# Side-chain swaps in a minibinder against a DUF1093 protein

The target was a DUF1093 domain-containing protein from Fictibacillus, or possibly one domain of it: MIKIYLHLYSKGEDHGDAGYYEFQTVPSQGEYLTDNKNLYKVEMVIHAPGNDSAAAEIFAVKVDLEEELSENIS

The starting design was a 73-residue minibinder: ESLEELEDEIRYLERKLRFAERAERFHARRAAAGGPDARRAARKARFFRDLAKALRDLLRTYRREYERKRRQQ

Folding the sequences together gives this model.
Amino acid sequence: MIKIYLHLYSKGEDHGDAGYYEFQTVPSQGEYLTDNKNLYKVEMVIHAPGNDSAAAEIFAVKVDLEEELSENIS
Amino acid sequence: ESLEELEDEIRYLERKLRFAERAERFHARRAAAGGPDARRAARKARFFRDLAKALRDLLRTYRREYERKRRQQ
Repeated sequence: MIKIYLHLYSKGEDHGDAGYYEFQTVPSQGEYLTDNKNLYKVEMVIHAPGNDSAAAEIFAVKVDLEEELSENIS
Repeated sequence: ESLEELEDEIRYLERKLRFAERAERFHARRAAAGGPDARRAARKARFFRDLAKALRDLLRTYRREYERKRRQQ
């Protein structure tokens, strides 16, 4: 397991919830994450190889499932 | 959230998951065929694969909540 410092933002908010999570692999930009009943898209990944607290810092923004589907169906 | 609302959300997510799984398979076959659209098809297959994984996680959360609430009546 890899420790990640994850920031989860809702649209229109200039600050979000942050916390430490464990992942089997470091999520990549464009991947999806879920938290509770919300869907988030990874917008930025900052690798921190010298940081003992977390191997990476990740910023994800809440997305709407139907919007994601409509943008990618065609 | 009522049991009826949770059930509706579960059914909705199940429909979208089945669509994403079918779309992944369709685009993976196009990518494997190696035509002029192979790279675009590969990107689409990856998108639907990643989305399907997230939908399975959401469904697990909703199903757990549904069962918990059903037991509380």

All structures and binding outcomes described here came from computation, and none was measured.

The site had a helical part, where target Leu65, Leu69 and Ile73 formed a hydrophobic ridge beside Glu66 and Asn72, and a strand-and-loop part bearing target Glu31, Tyr32, Thr34, Asn36 and Lys37. The binder's first helix laid Tyr12, Lys16 and Phe19 along the ridge. Its second helix spanned both parts, with Phe47 and Leu51 against target Tyr32, while binder Glu1 and Glu65 formed salt bridges to target Lys37. Each variant was made from and compared with the reference, the best design so far, initially the starting design.

1. Glu1Met + Phe19Leu was less likely to bind, by the model, and was dropped. Binder Leu19 still lay against target Leu69 and Ile73. Met1, in the binder's terminal loop, touched target Lys37 but could not form glutamate's salt bridge. Losing that charge pair was a plausible cost, although the swaps were not tested separately.

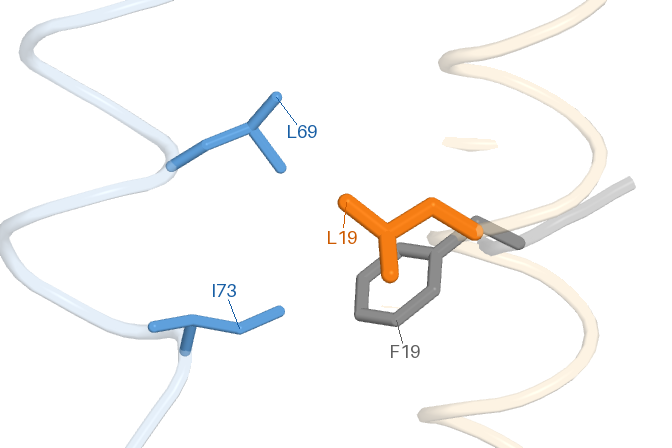
Phe19Leu near target Leu69 and Ile73, with the old side chain gray, the new one orange and target residues blue. These views use one predicted model apiece and draw its polar contacts as dashes; the text counts only contacts that most of the models share.

2. Phe19Ile + Lys44Trp + Thr61Leu made predicted binding far less likely. In the reference, binder Phe19 covered the ridge, Lys44 hydrogen-bonded to the backbone of target Asn72, and Thr61 met target Asn36. The variant could not be placed reliably, so its contacts were unknown. Larger hydrophobic groups may have suited the two polar contacts poorly.

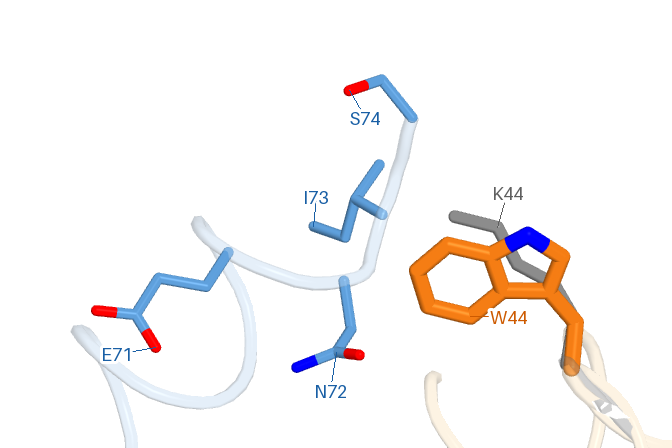
Lys44Trp, overlaid on the reference pose, near target Glu71, Asn72, Ile73 and Ser74.

3. With Glu1Met + Phe47Val + Tyr62Lys, the model found binding far less likely and gave no dependable complex. Valine probably could not span target Tyr32 and Asn72 as binder Phe47 had. The other swaps removed a negative partner of target Lys37 and put a positive charge beside it, which may have added to the loss.

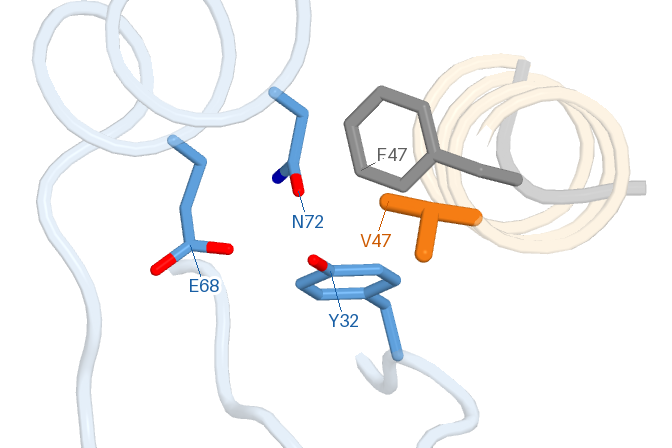
Phe47Val with target Tyr32, Glu68 and Asn72.

4. Leu51Phe + Leu58Tyr was far less likely to bind, by the model. On the binder's second helix, Leu51 had fitted among target Tyr32, Leu65 and Leu69, and Leu58 against target Thr34 and Lys37. Aromatic rings may have crowded these spaces, though the variant's position was too uncertain to show it.

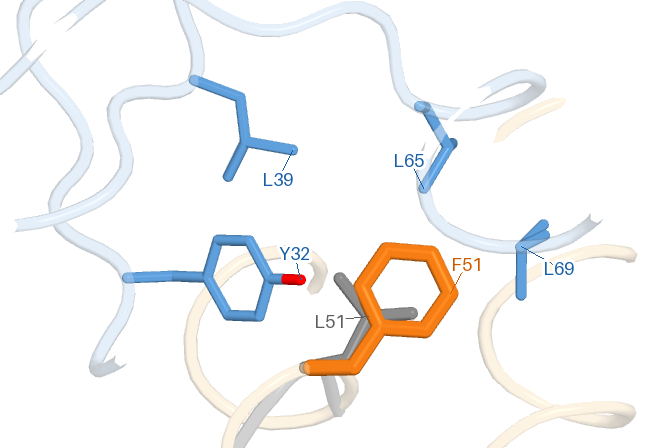
Leu51Phe, superimposed on the reference pose, among target Tyr32, Leu39, Leu65 and Leu69.

5. The model rated Leu13Phe + Glu65Asp less likely to bind. Binder Phe13 rested on target Leu65, which leucine had only grazed, and the shorter Asp65 kept the salt bridge to target Lys37. Contacts shifted elsewhere, with some gained but binder Leu55 leaving target Leu65 and binder Asp57 leaving target Thr34. The new packing may therefore have come at the expense of the old.

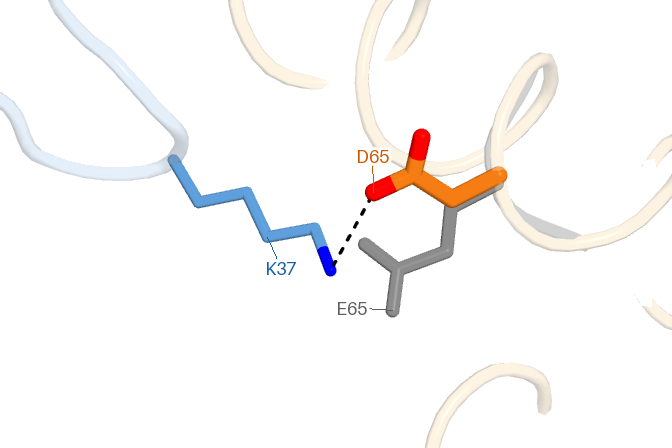
Glu65Asp beside target Lys37.

6. Phe19Leu + Leu51Ile was more likely to bind, by the model, and became the reference. Binder Leu19 only brushed target Ile73, while Ile51 kept target Tyr32 and Leu65. Both positions gave up target Leu69, which binder Phe47 now reached, and binder Phe48 gained target Asn72. A smaller residue at 19 and a differently branched one at 51 may have let these rings settle closer, but neither swap could be credited alone.

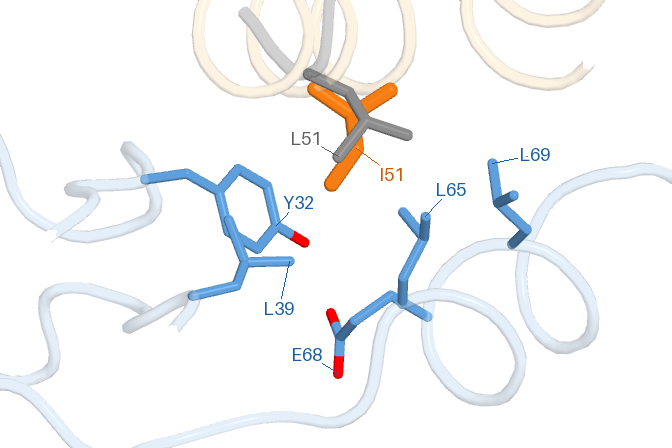
Leu51Ile among target Tyr32, Leu39, Leu65, Glu68 and Leu69.

7. Leu55Met + Glu65Thr left the design far less likely to bind in the model, with no trustworthy placement. Threonine lacked the charge that had paired binder Glu65 with target Lys37. At binder position 55, flexible methionine may also have fitted target Leu65 less well than a branched side chain.

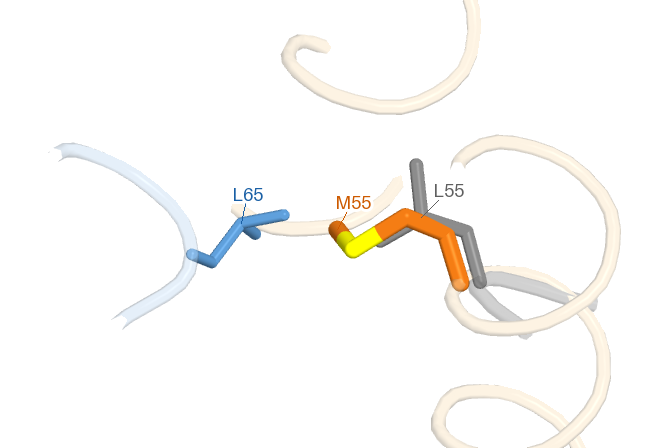
Leu55Met, overlaid on the reference pose, beside target Leu65.

8. For Leu13Ala + Lys16Thr + Asp57Leu, binding was computed to be far less likely. Binder Leu13 had skimmed target Leu65, Lys16 had lain across target Leu65 and Leu69 while pairing with Glu66, and binder Asp57 had met target Thr34. No reliable complex emerged. Reduced hydrophobic cover for the ridge was one possible cause, and the loss of a polar group at 57 another.

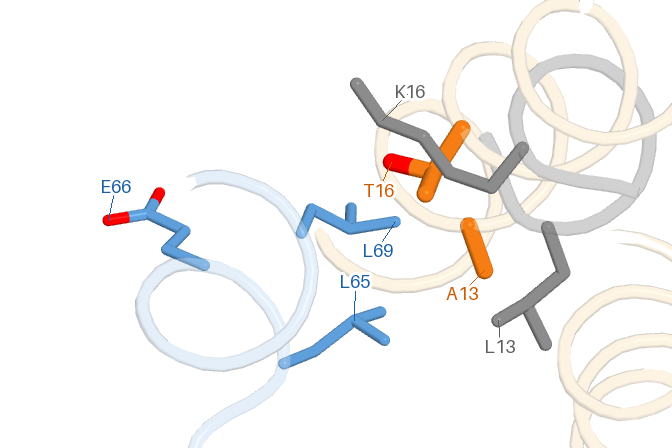
Lys16Thr and Leu13Ala with target Leu65, Glu66 and Leu69.

9. Lys44Gln + Phe47Trp was far less likely to bind, according to the model, which could not settle its position. In the reference, binder Lys44 reached the backbone of target Asn72 and Ser74, and Phe47 sat among target Tyr32, Glu68, Leu69 and Asn72. Glutamine may have been too short for the first role, or tryptophan too broad for the second.

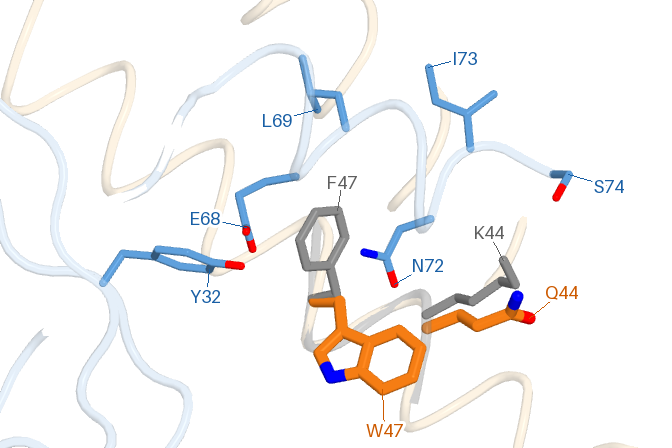
Phe47Trp and Lys44Gln, set on the reference pose, with target Tyr32, Glu68, Leu69, Asn72, Ile73 and Ser74.

10. Leu6Phe + Lys44Arg made modelled binding far less likely and left the docking uncertain. Binder Leu6, on the first helix, had only glanced against target Lys37. Arginine preserved the charge at 44, so either its wider tip suited the backbone near target Asn72 poorly or the new ring at 6 may have interfered.

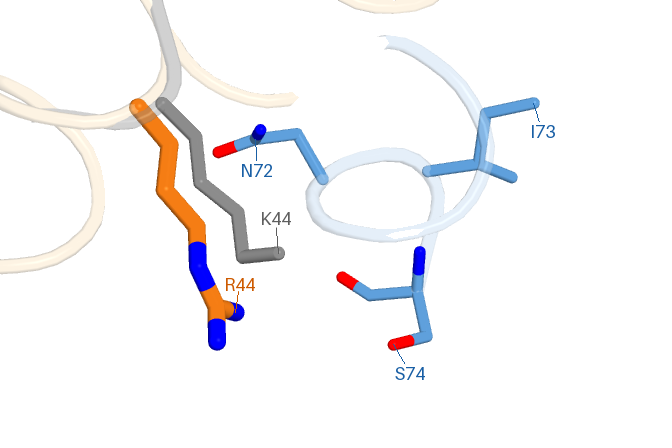
Lys44Arg, superimposed on the reference pose, near target Asn72, Ile73 and Ser74.

11. The model judged Leu6Tyr + Phe47His + Glu65Trp far less likely to bind and found no convincing arrangement. Histidine offered a smaller, more polar ring to target Tyr32 and Leu69. The other swaps added bulk near target Lys37 and removed a salt bridge to it. Any of these could have contributed.

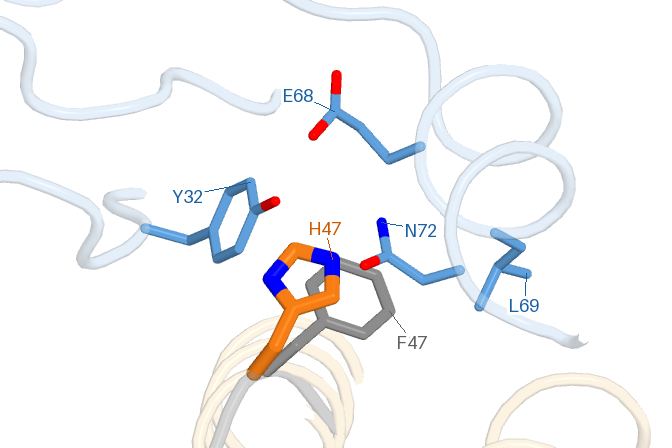
Phe47His, overlaid on the reference pose, among target Tyr32, Glu68, Leu69 and Asn72.

12. Tyr12Glu + Phe47Leu + Ala54Lys was far less likely to bind, by the model, and its contacts could not be assigned. Binder Tyr12 had hydrogen-bonded to target Glu66, which glutamate would be expected to repel. Leu47 lacked a ring to set against target Tyr32, and Lys54 may have been too large where alanine had lightly touched target Tyr32, Thr34 and Leu39.

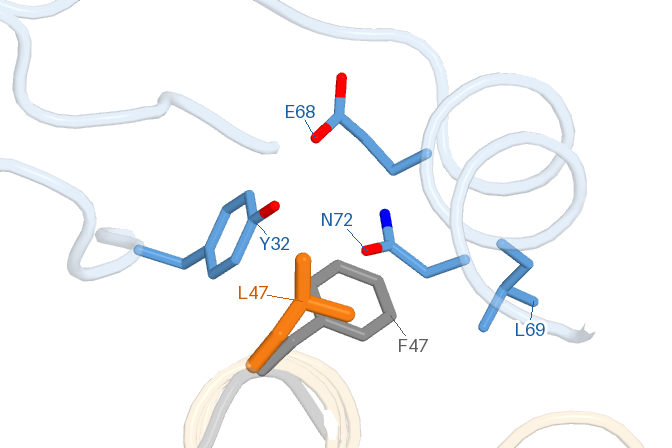
Phe47Leu, set on the reference pose, among target Tyr32, Glu68, Leu69 and Asn72.

13. With Asp50Gln + Leu55Ile, predicted binding became more likely, and both swaps entered the reference. Binder Asp50 had held a negative charge near target Glu31, whereas neutral Gln50 rested against that residue. Binder Ile55 kept the contact with target Leu65, although binder Tyr12 lost its own. Relief of charge repulsion was a reasonable explanation, but the share due to Ile55 was unknown.

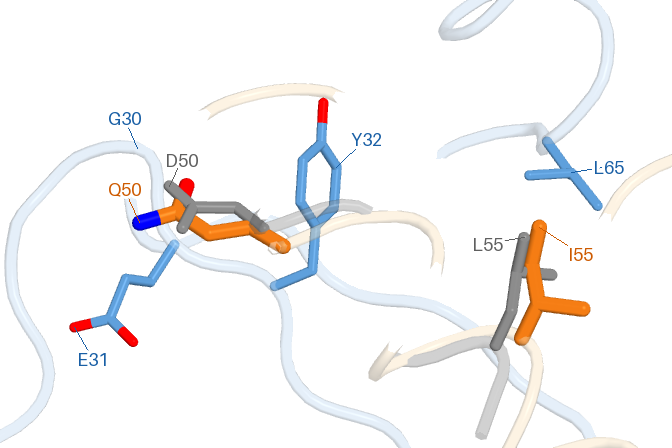
Asp50Gln and Leu55Ile with target Gly30, Glu31, Tyr32 and Leu65.

14. Lys16Val + Ala23Lys + Phe26Glu was more likely to bind, by the model, and was carried forward as the reference. Binder Val16 kept target Leu69 but gave up target Leu65 and the salt bridge to target Glu66. Positions 23 and 26, farther along the first helix, had no consistent target contact before or after. The contacts did not explain the gain, though they suggested that this salt bridge was dispensable.

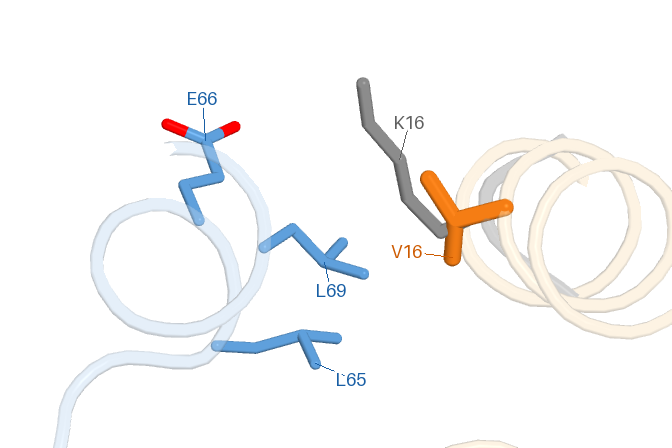
Lys16Val with target Leu65, Glu66 and Leu69.

15. Asp57Pro + Glu65Ala came out of the model far less likely to bind. Binder Pro57 scarcely reached target Thr34, and Ala65 lost the salt bridge to target Lys37. Binder Ile55 and Leu58 also parted from target Leu65 and Thr34, respectively. Proline lacks a backbone amide hydrogen and may have distorted the second helix. A new salt bridge from binder Lys53 to target Glu31 did not compensate.

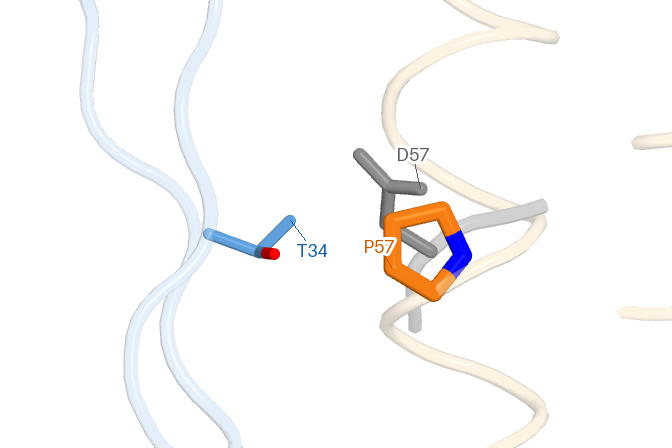
Asp57Pro beside target Thr34.

16. His27Glu + Gln50Arg was far less likely to bind, by the model, and the reference stood. Binder position 27 made no lasting target contact in either form. Arg50 lay on target Tyr32 instead of pairing with target Glu31. Binder Phe47 and Ile51 gained packing on the target helix, but Lys44 lost its hydrogen bond to target Asn72 and Glu65 its salt bridge to target Lys37. The long arginine may have shifted the second helix off these anchors.

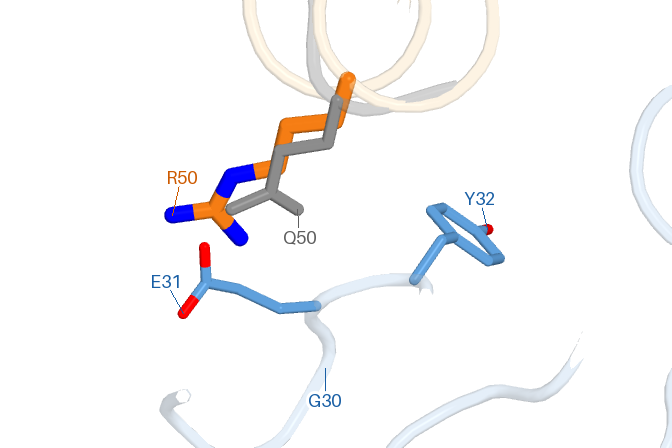
Gln50Arg with target Gly30, Glu31 and Tyr32.

The best design was variant 14, which carried Lys16Val + Phe19Leu + Ala23Lys + Phe26Glu + Asp50Gln + Leu51Ile + Leu55Ile. By the model, it was far more likely to bind than the starting design, and its interface was predicted with confidence.

Its sequence was: ESLEELEDEIRYLERVLRLAERKEREHARRAAAGGPDARRAARKARFFRQIAKAIRDLLRTYRREYERKRRQQ

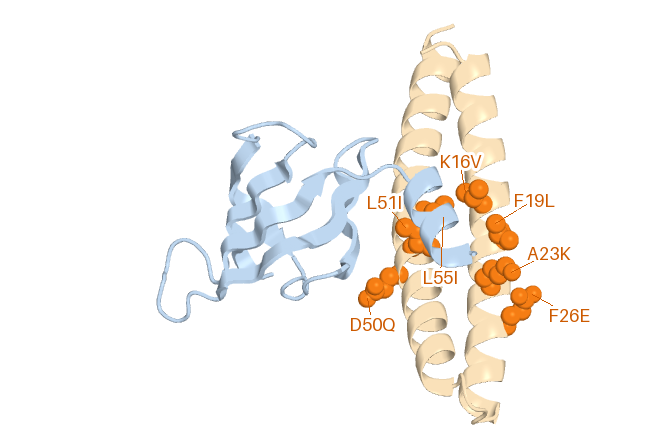
The whole final complex, with the target pale blue, the binder pale orange and side chains that differ from the start as orange spheres.

The predictions favored medium-sized, branched aliphatic side chains along the target's hydrophobic ridge: binder Val16 on target Leu69, Leu19 on target Ile73, and Ile51 and Ile55 on target Leu65. Binder Phe47 against target Tyr32 and Asn72, and Phe48 against target Ile73, completed this core. Around it, the favored design had Tyr12 hydrogen-bonded to target Glu66, Lys44 reaching the backbone of target Asn72, and neutral Gln50 beside target Glu31. Binder Asp57 and Thr61 met target Thr34 and Asn36, while acidic Glu1 and Glu65, with Leu58 and Tyr62, surrounded target Lys37.

The predictions disfavored variants that replaced binder Phe47 or Lys44, altered the glutamates at 1 and 65, added bulk at 51, 54 or 58, or introduced arginine at 50 or proline at 57. Because every variant combined swaps, these preferences were inferred from the overall pattern and were not established for any single position.